# Designing a minibinder against a HicA family toxin

How does a small helical protein get a grip on a surface of strands and loops, where long, flexible arginines lie among small polar and hydrophobic side chains? That is the problem posed by our target, a HicA family toxin of a type II toxin-antitoxin system from a Chloroflexota bacterium.

The target sequence: MTLRSRYQRTLERIFARPTASDIRWAEVISLMRALDVEISEGSGSRVRFRRDTISAIVHRRHPRPVLSQPAVRTVANFFNDIGVSP

Our starting binder, 92 residues long: SEEIIDRILEALYDRINSLRRRLIRRALRIIDAAGEDPGSREELYRRAQELIDAKFERLLDILEARVFRLLSGDDDDSEEELVEEIEELLLE

Structure prediction before any mutation:
Amino acid sequence: MTLRSRYQRTLERIFARPTASDIRWAEVISLMRALDVEISEGSGSRVRFRRDTISAIVHRRHPRPVLSQPAVRTVANFFNDIGVSP
Amino acid sequence: SEEIIDRILEALYDRINSLRRRLIRRALRIIDAAGEDPGSREELYRRAQELIDAKFERLLDILEARVFRLLSGDDDDSEEELVEEIEELLLE
Repeated sequence: MTLRSRYQRTLERIFARPTASDIRWAEVISLMRALDVEISEGSGSRVRFRRDTISAIVHRRHPRPVLSQPAVRTVANFFNDIGVSP
Repeated sequence: SEEIIDRILEALYDRINSLRRRLIRRALRIIDAAGEDPGSREELYRRAQELIDAKFERLLDILEARVFRLLSGDDDDSEEELVEEIEELLLE
């Protein structure tokens, strides 16, 4: 799977240690779409990511434009589960 | 206090995603063992995932509401009740 440099950089930041606190929701949504991940909004402020039988739910706090550190870790785990790593 | 909420929510979402993944894998193994044809199996996979996801979203609703109530100081006693609500929900 080949990604443009912008998406590769976002992916690297998602896996960075210590956990990044500056990753924007727009960056994650764009990366998920580039990887053909299904994105849906559940009840409340929840965002679901799904590919095949693998899913994750993250809490999106409006109006915050960046992911919380727990959300970043959940996204990283989701990518590991679908076989995507930087 | 917002830092405390973040820490609790982090643990909650981590645990919920782990439990969901484990339950989905178990459901898929049961469906595989049933010996259905491939078309029926795929539909059962999808339906199982939808049902499991719906249950875990309800569980998150309950747990988040409890976390906010506990942190407001309204209710000191509720961990045991919360466990019972979780167990009841999972048995549905």

Every structure and binding outcome here is a computational estimate, and none has been measured. Each round mutates the best binder so far, which we call the reference, and is compared with it.

## Round 1: E10D and R20H

We begin with E10D and R20H, both in the binder's first helix. The starting design has no reliable pose, so we cannot say what either old residue touches.

The calculation favors the pair, and it becomes the reference. D10 hydrogen-bonds to the target's S68 and lies against P70, while H20 only grazes the target's S55. A short carboxylate may suit that serine, though either mutation could be responsible.

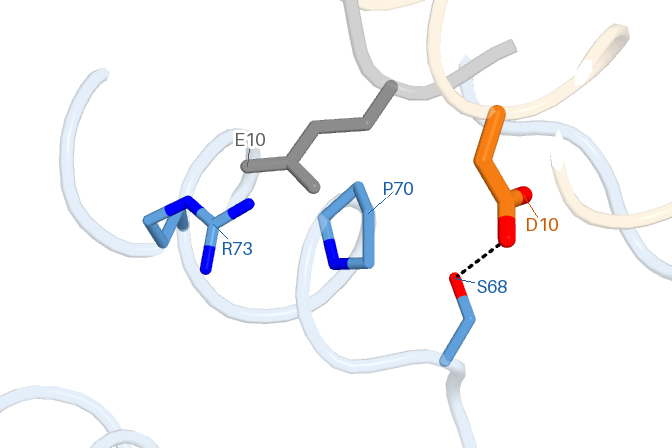
E10D beside the target's S68, P70 and R73, with the old side chain gray, the new one orange and target residues blue. The close-ups each come from a single predicted structure, whose polar contacts are dashed; the description keeps to bonds found in a majority of the models.

## Round 2: Y13A and I24V

Next, Y13A and I24V shrink two first-helix side chains. Y13 hydrogen-bonds to the target's R46 and covers R46, I57, V58 and H59; I24 brushes its T53.

The modelled interaction gets much stronger, and we keep both. A13 rests on the target's I57, and V24 still brushes T53. The binder's L9 gains a backbone hydrogen bond to H59 and its N17 settles against A56 and I57, though its R21 leaves N77. Plausibly, losing the ring lets the helix sit closer to the target strand.

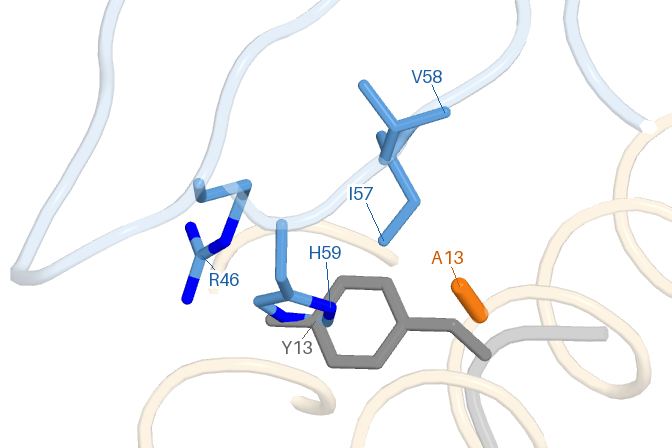
Y13A with the target's R46, I57, V58 and H59.

## Round 3: D6H and L9S

Staying in this helix, we try D6H and L9S. D6 forms salt bridges with the target's R61 and R64; L9 lies against H59, bonding to it through the backbone.

This pair is strongly disfavored by the calculation and is dropped. No trustworthy pose remains, perhaps because charge pairing and hydrophobic cover disappear together.

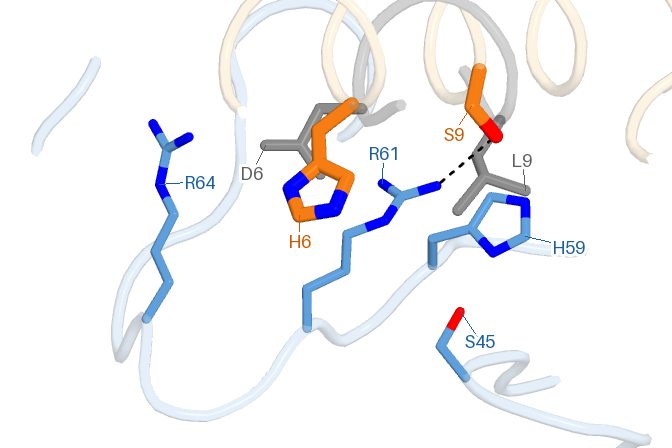
L9S and D6H near the target's S45, H59, R61 and R64.

## Round 4: I5Q and L9M

Now take I5Q and L9M. I5 leans on the target's R61, and L9 on its H59.

Predicted binding is far weaker, so the reference stands. Again the pose is uncertain. Methionine is still hydrophobic, so branched shape may matter here, or the cost may come from making position 5 polar.

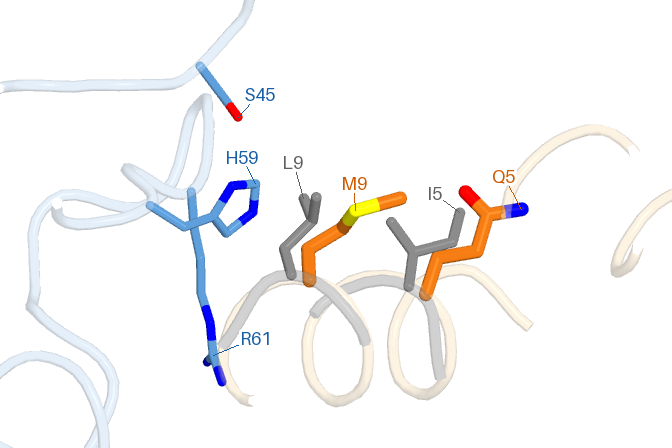
L9M and I5Q near the target's S45, H59 and R61.

## Round 5: R21K and L51R

R21K alters a first-helix residue that pairs with the target's D81. L51R, in the second helix, replaces one with no lasting target contact.

The modelled interaction strengthens, giving us a new reference. K21 keeps the salt bridge and R51 makes no stable contact, so the contacts leave this gain unexplained.

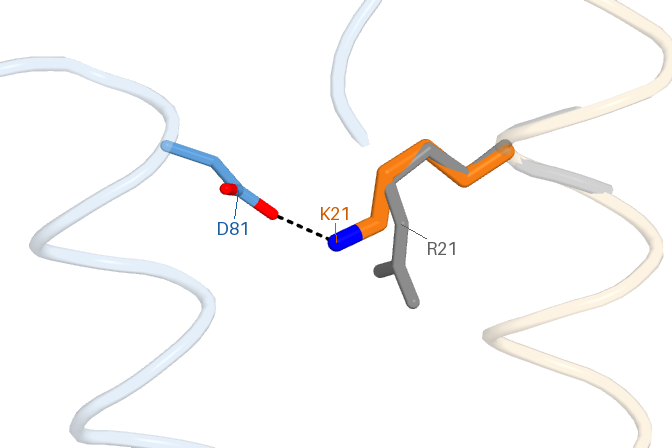
R21K with the target's D81.

## Round 6: I5T and L60I

With I5T and L60I we touch both helices. I5 rests on the target's R61, and L60 on its R46 and I57.

The calculation disfavors the change, and we set it aside. I60 keeps the same partners, but T5 hardly reaches R61. Reduced cover of the arginine's carbon chain may be the cost, although isoleucine also favors helices less than leucine does.

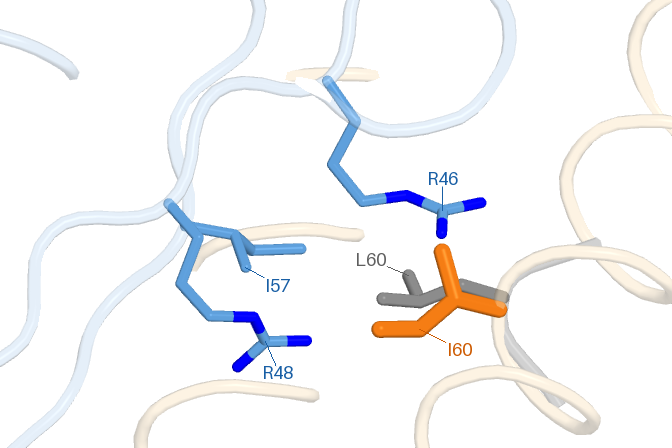
L60I with the target's R46, R48 and I57.

## Round 7: Q49V

Q49V comes alone. This second-helix glutamine touches the target's T53 and hydrogen-bonds to the backbone of its D52.

Valine is favored by the calculation and joins the reference. It gives up the hydrogen bond and keeps the T53 contact. A compact hydrophobic group against threonine's methyl is apparently worth more than a flexible polar link.

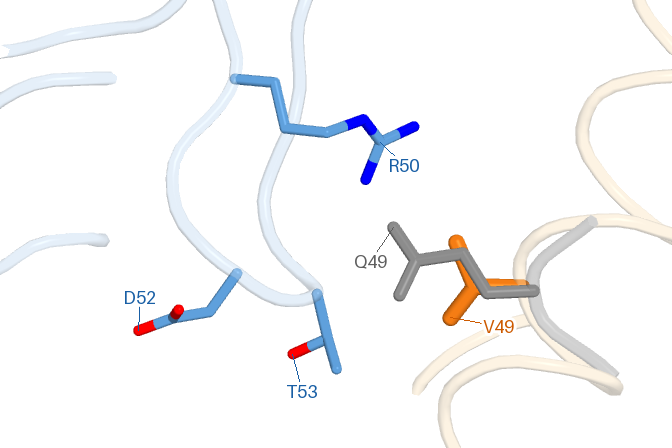
Q49V with the target's R50, D52 and T53.

## Round 8: E2Q and D10W

Back in the first helix, we make E2Q and D10W. E2 pairs with the target's R61, while D10 bonds to its S68 and touches P70.

The modelled interaction gets weaker, and neither mutation stays. Q2 just skims R61. W10 spreads over the target's V58, H59, S68, P70 and A71, but the S68 hydrogen bond goes, as does the binder's L9 backbone bond to H59. The ring may wedge the helix away.

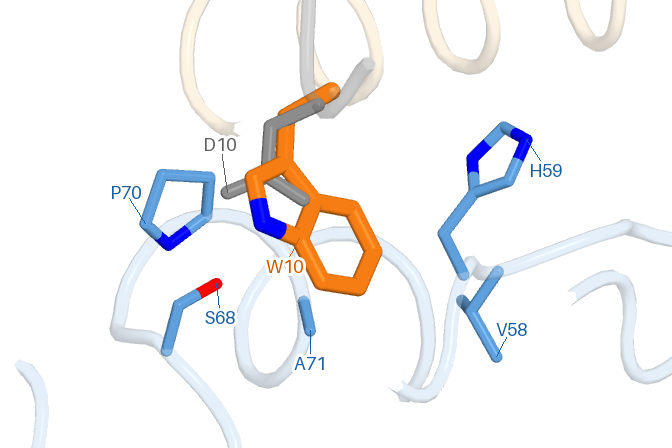
D10W with the target's V58, H59, S68, P70 and A71.

## Round 9: S72A

S72A changes a second-helix serine that has no persistent contact with the target.

The calculation is essentially indifferent, so we retain serine. Alanine finds no steady partner either, as we might expect away from the interface.

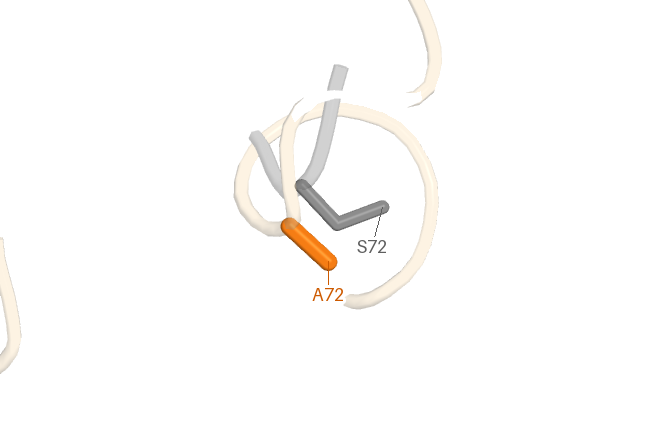
S72A, with no target residue close enough to draw.

## Round 10: L9H and D61Q

Consider L9H with D61Q. L9 sits on the target's H59, and the binder's D61, in the second helix, pairs with the target's R46.

Predicted binding falls sharply, and we discard both. H9 touches H59 without the backbone bond, and Q61 scarcely meets R46. The binder's D6 gains a hydrogen bond to H59, but its E64 loses one, and its E2 and D6 lose their salt bridges to the target's R61. The disturbance seems to spread through the polar network.

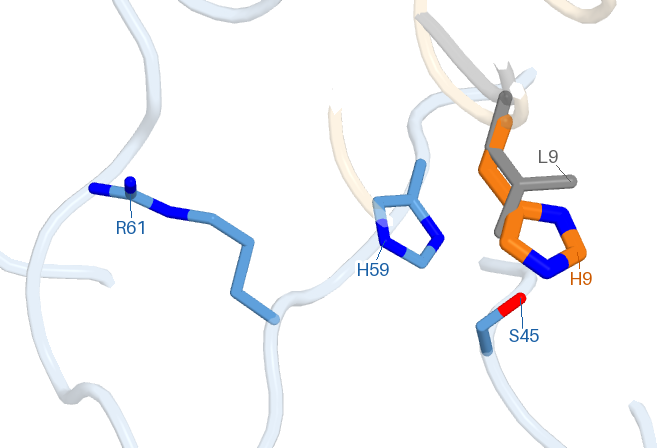
L9H with the target's S45, H59 and R61.

## Round 11: E2Q

Here is E2Q by itself, at the glutamate that pairs with the target's R61.

The modelled interaction is about unchanged, and E2 stays. Q2 hydrogen-bonds to R61, apparently an adequate substitute. This points to D10W as the likelier cause of the loss in round 8.

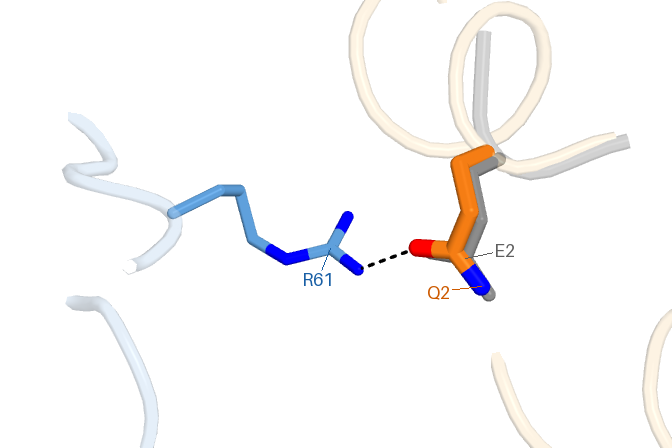
E2Q with the target's R61.

## Round 12: N17V

N17V replaces a first-helix asparagine that lies against the target's A56 and hydrogen-bonds to the backbone of its I57.

The calculation strongly disfavors valine, and we keep asparagine. The mutant has no dependable pose. Valine's side chain cannot hydrogen-bond to a strand's backbone, so we probably lose an anchor that positions the helix.

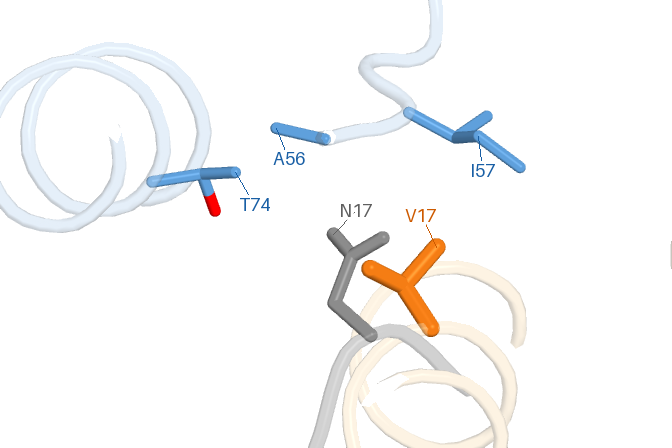
N17V near the target's A56, I57 and T74.

## Round 13: E2K and E57L

E2K and E57L change two binder glutamates. E2 pairs with the target's R61; E57, in the second helix, bridges its R46 and R48.

The modelled interaction becomes much weaker, leaving the reference in place. K2 has no steady partner, and L57 lies against the target's R46, R48 and I57. The binder's E64 trades R46 and H59 for S45, its A13 leaves I57, and its H20 and D53 pick up S55. These new contacts seem a poor exchange for the salt bridges.

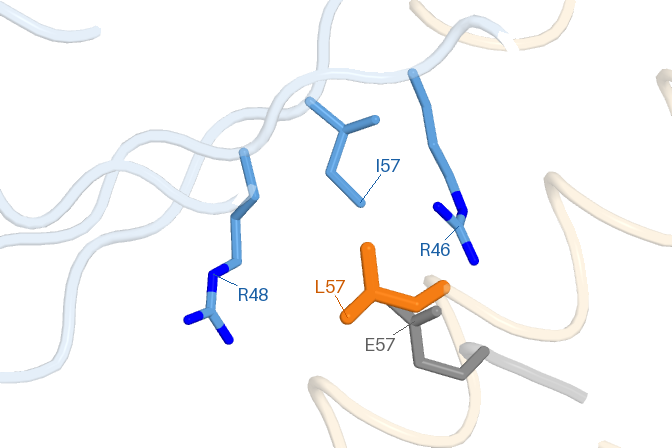
E57L with the target's R46, R48 and I57.

## Round 14: K21Y

What about K21Y, at the lysine that pairs with the target's D81?

The prediction hardly moves, so we carry on with lysine. Y21 rests against D81, suggesting that packing can stand in for this salt bridge.

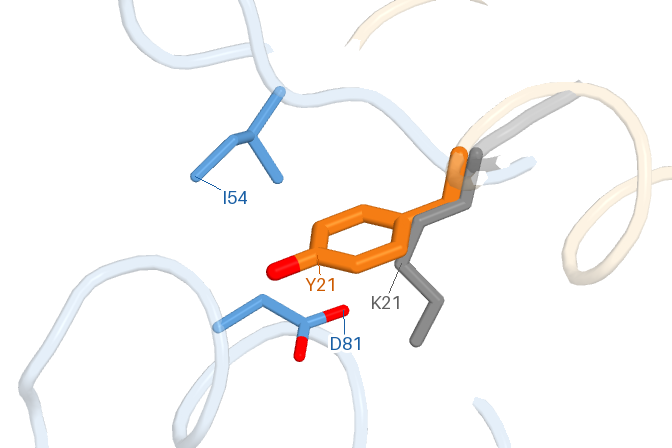
K21Y with the target's I54 and D81.

## Round 15: D6E and E57R

D6E lengthens the acid that pairs with the target's R61 and R64. E57R reverses the charge facing its R46 and R48.

Together they are disfavored by the calculation, and we keep neither. E6 holds no steady contact, R57 only grazes R46, and the binder's D53 loses its salt bridge to R50. Both altered reach and charge repulsion could contribute.

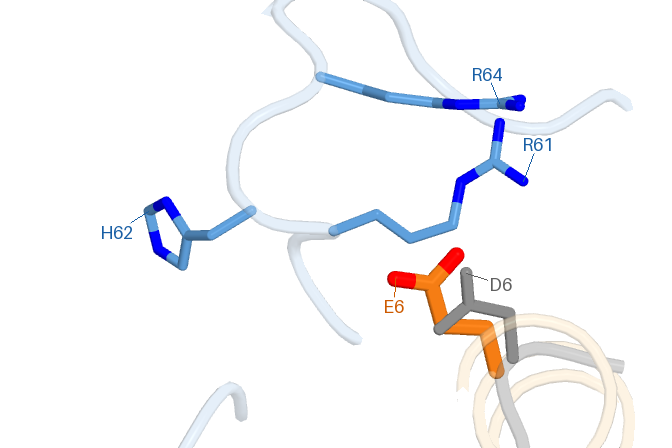
D6E near the target's R61, H62 and R64.

## Round 16: D10M and A13V

We turn to D10M and A13V. D10 engages the target's S68 and P70, and A13 its I57.

Modelled binding weakens greatly, and the pair is dropped. M10 touches H59 and P70 but makes no bond to S68, while V13 stays on I57. The binder's L9 again loses its backbone bond to H59, consistent with extra bulk displacing the helix.

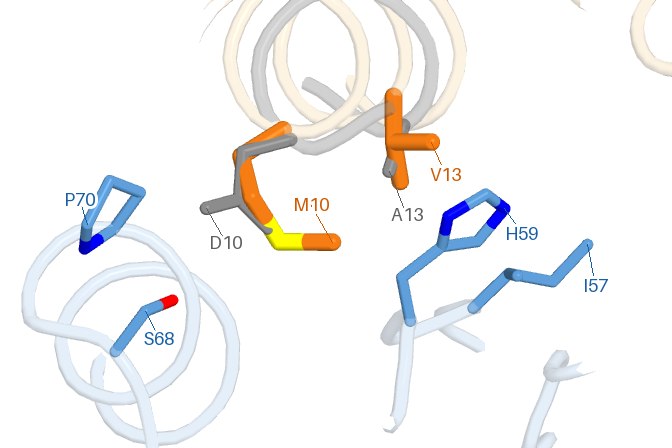
D10M and A13V with the target's I57, H59, S68 and P70.

## Round 17: L9Q and A13F

L9Q and A13F lie a helical turn apart, where L9 meets the target's H59 and A13 its I57.

The calculation comes out heavily against them, so the reference holds. Q9 touches H59 without the backbone bond, and F13 covers R46, I57, V58 and H59, as tyrosine did. The binder's E57 gains a backbone hydrogen bond to R46, but its E2 loses R61 and its E64 loses H59. A ring here may again obstruct close approach.

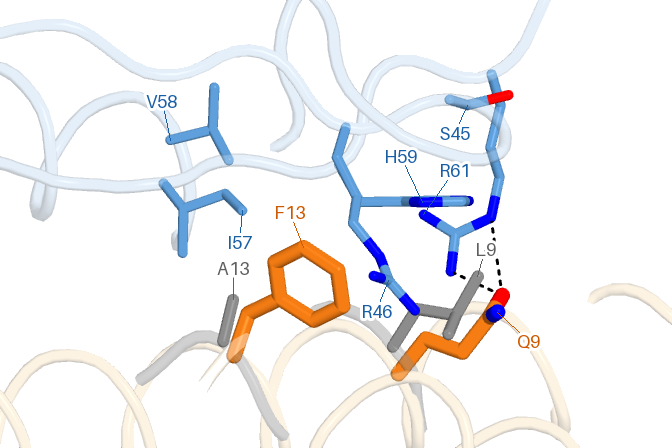
A13F and L9Q with the target's S45, R46, I57, V58, H59 and R61.

## Round 18: D6E and N17Y

Now D6E is paired with N17Y. D6 bridges the target's R61 and R64; N17 touches its A56 and bonds to the I57 backbone.

The modelled interaction is far weaker, and we reject both. E6 touches R61 without salt bridges. Y17 lies against the target's A56, N77, F78 and D81, hydrogen-bonding to D81 and the F78 backbone. The binder's H20 gains S55, and its D53 gains S55 and R48. Yet position 17 no longer holds the I57 backbone, A13 leaves I57, and L9's bond to H59 goes. The helix probably shifts out of place.

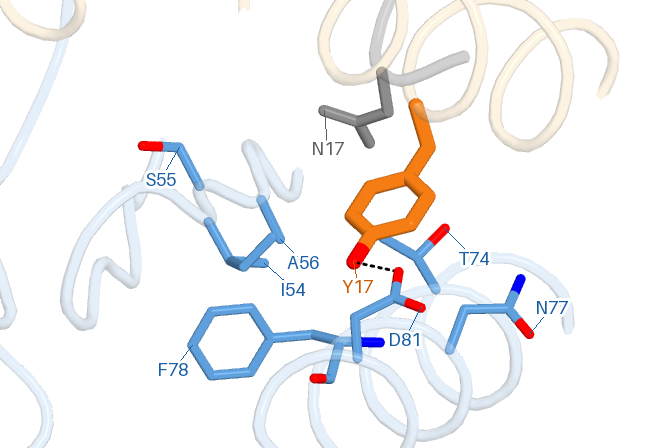
N17Y with the target's I54, S55, A56, T74, N77, F78 and D81.

## What this target wants

The best design is the reference from round 7, carrying E10D, Y13A, R20H, R21K, I24V, Q49V and L51R. The calculation favors it strongly over the start and places its interface with confidence.

Its sequence: SEEIIDRILDALADRINSLHKRLVRRALRIIDAAGEDPGSREELYRRAVERIDAKFERLLDILEARVFRLLSGDDDDSEEELVEEIEELLLE

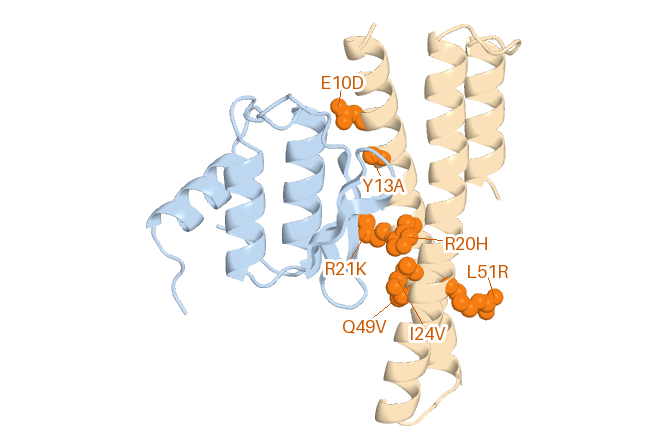
The final complex, with the target pale blue, the binder pale orange and side chains that differ from the start as orange spheres.

The predictions favor a first helix that fits closely against the target's A56 to H59 stretch. On the binder, that means leucine at 9, tiny alanine at 13, asparagine at 17 to bond with the I57 backbone, and a short aspartate at 10 for S68.

They also favor acids facing the target's arginines: the binder's D6 for R61 and R64, D53 for R50, E57 for R46 and R48, and D61 and E64 for R46. Hydrophobic side chains complete the modelled fit, with the binder's L28 and V49 on T53, L60 on R46 and I57, and I5 near R61. Positions 2 and 21 each tolerate an uncharged substitute.

What the predictions disfavor is bulk at binder positions 10, 13 and 17, replacing L9, and stripping or reversing the charges at 6, 57 and 61. Most of that evidence comes from paired mutations, so individual blame is uncertain; the clearest single lessons are to keep N17 and prefer V49. On this surface, a side chain that touches more of the target can still give weaker predicted binding.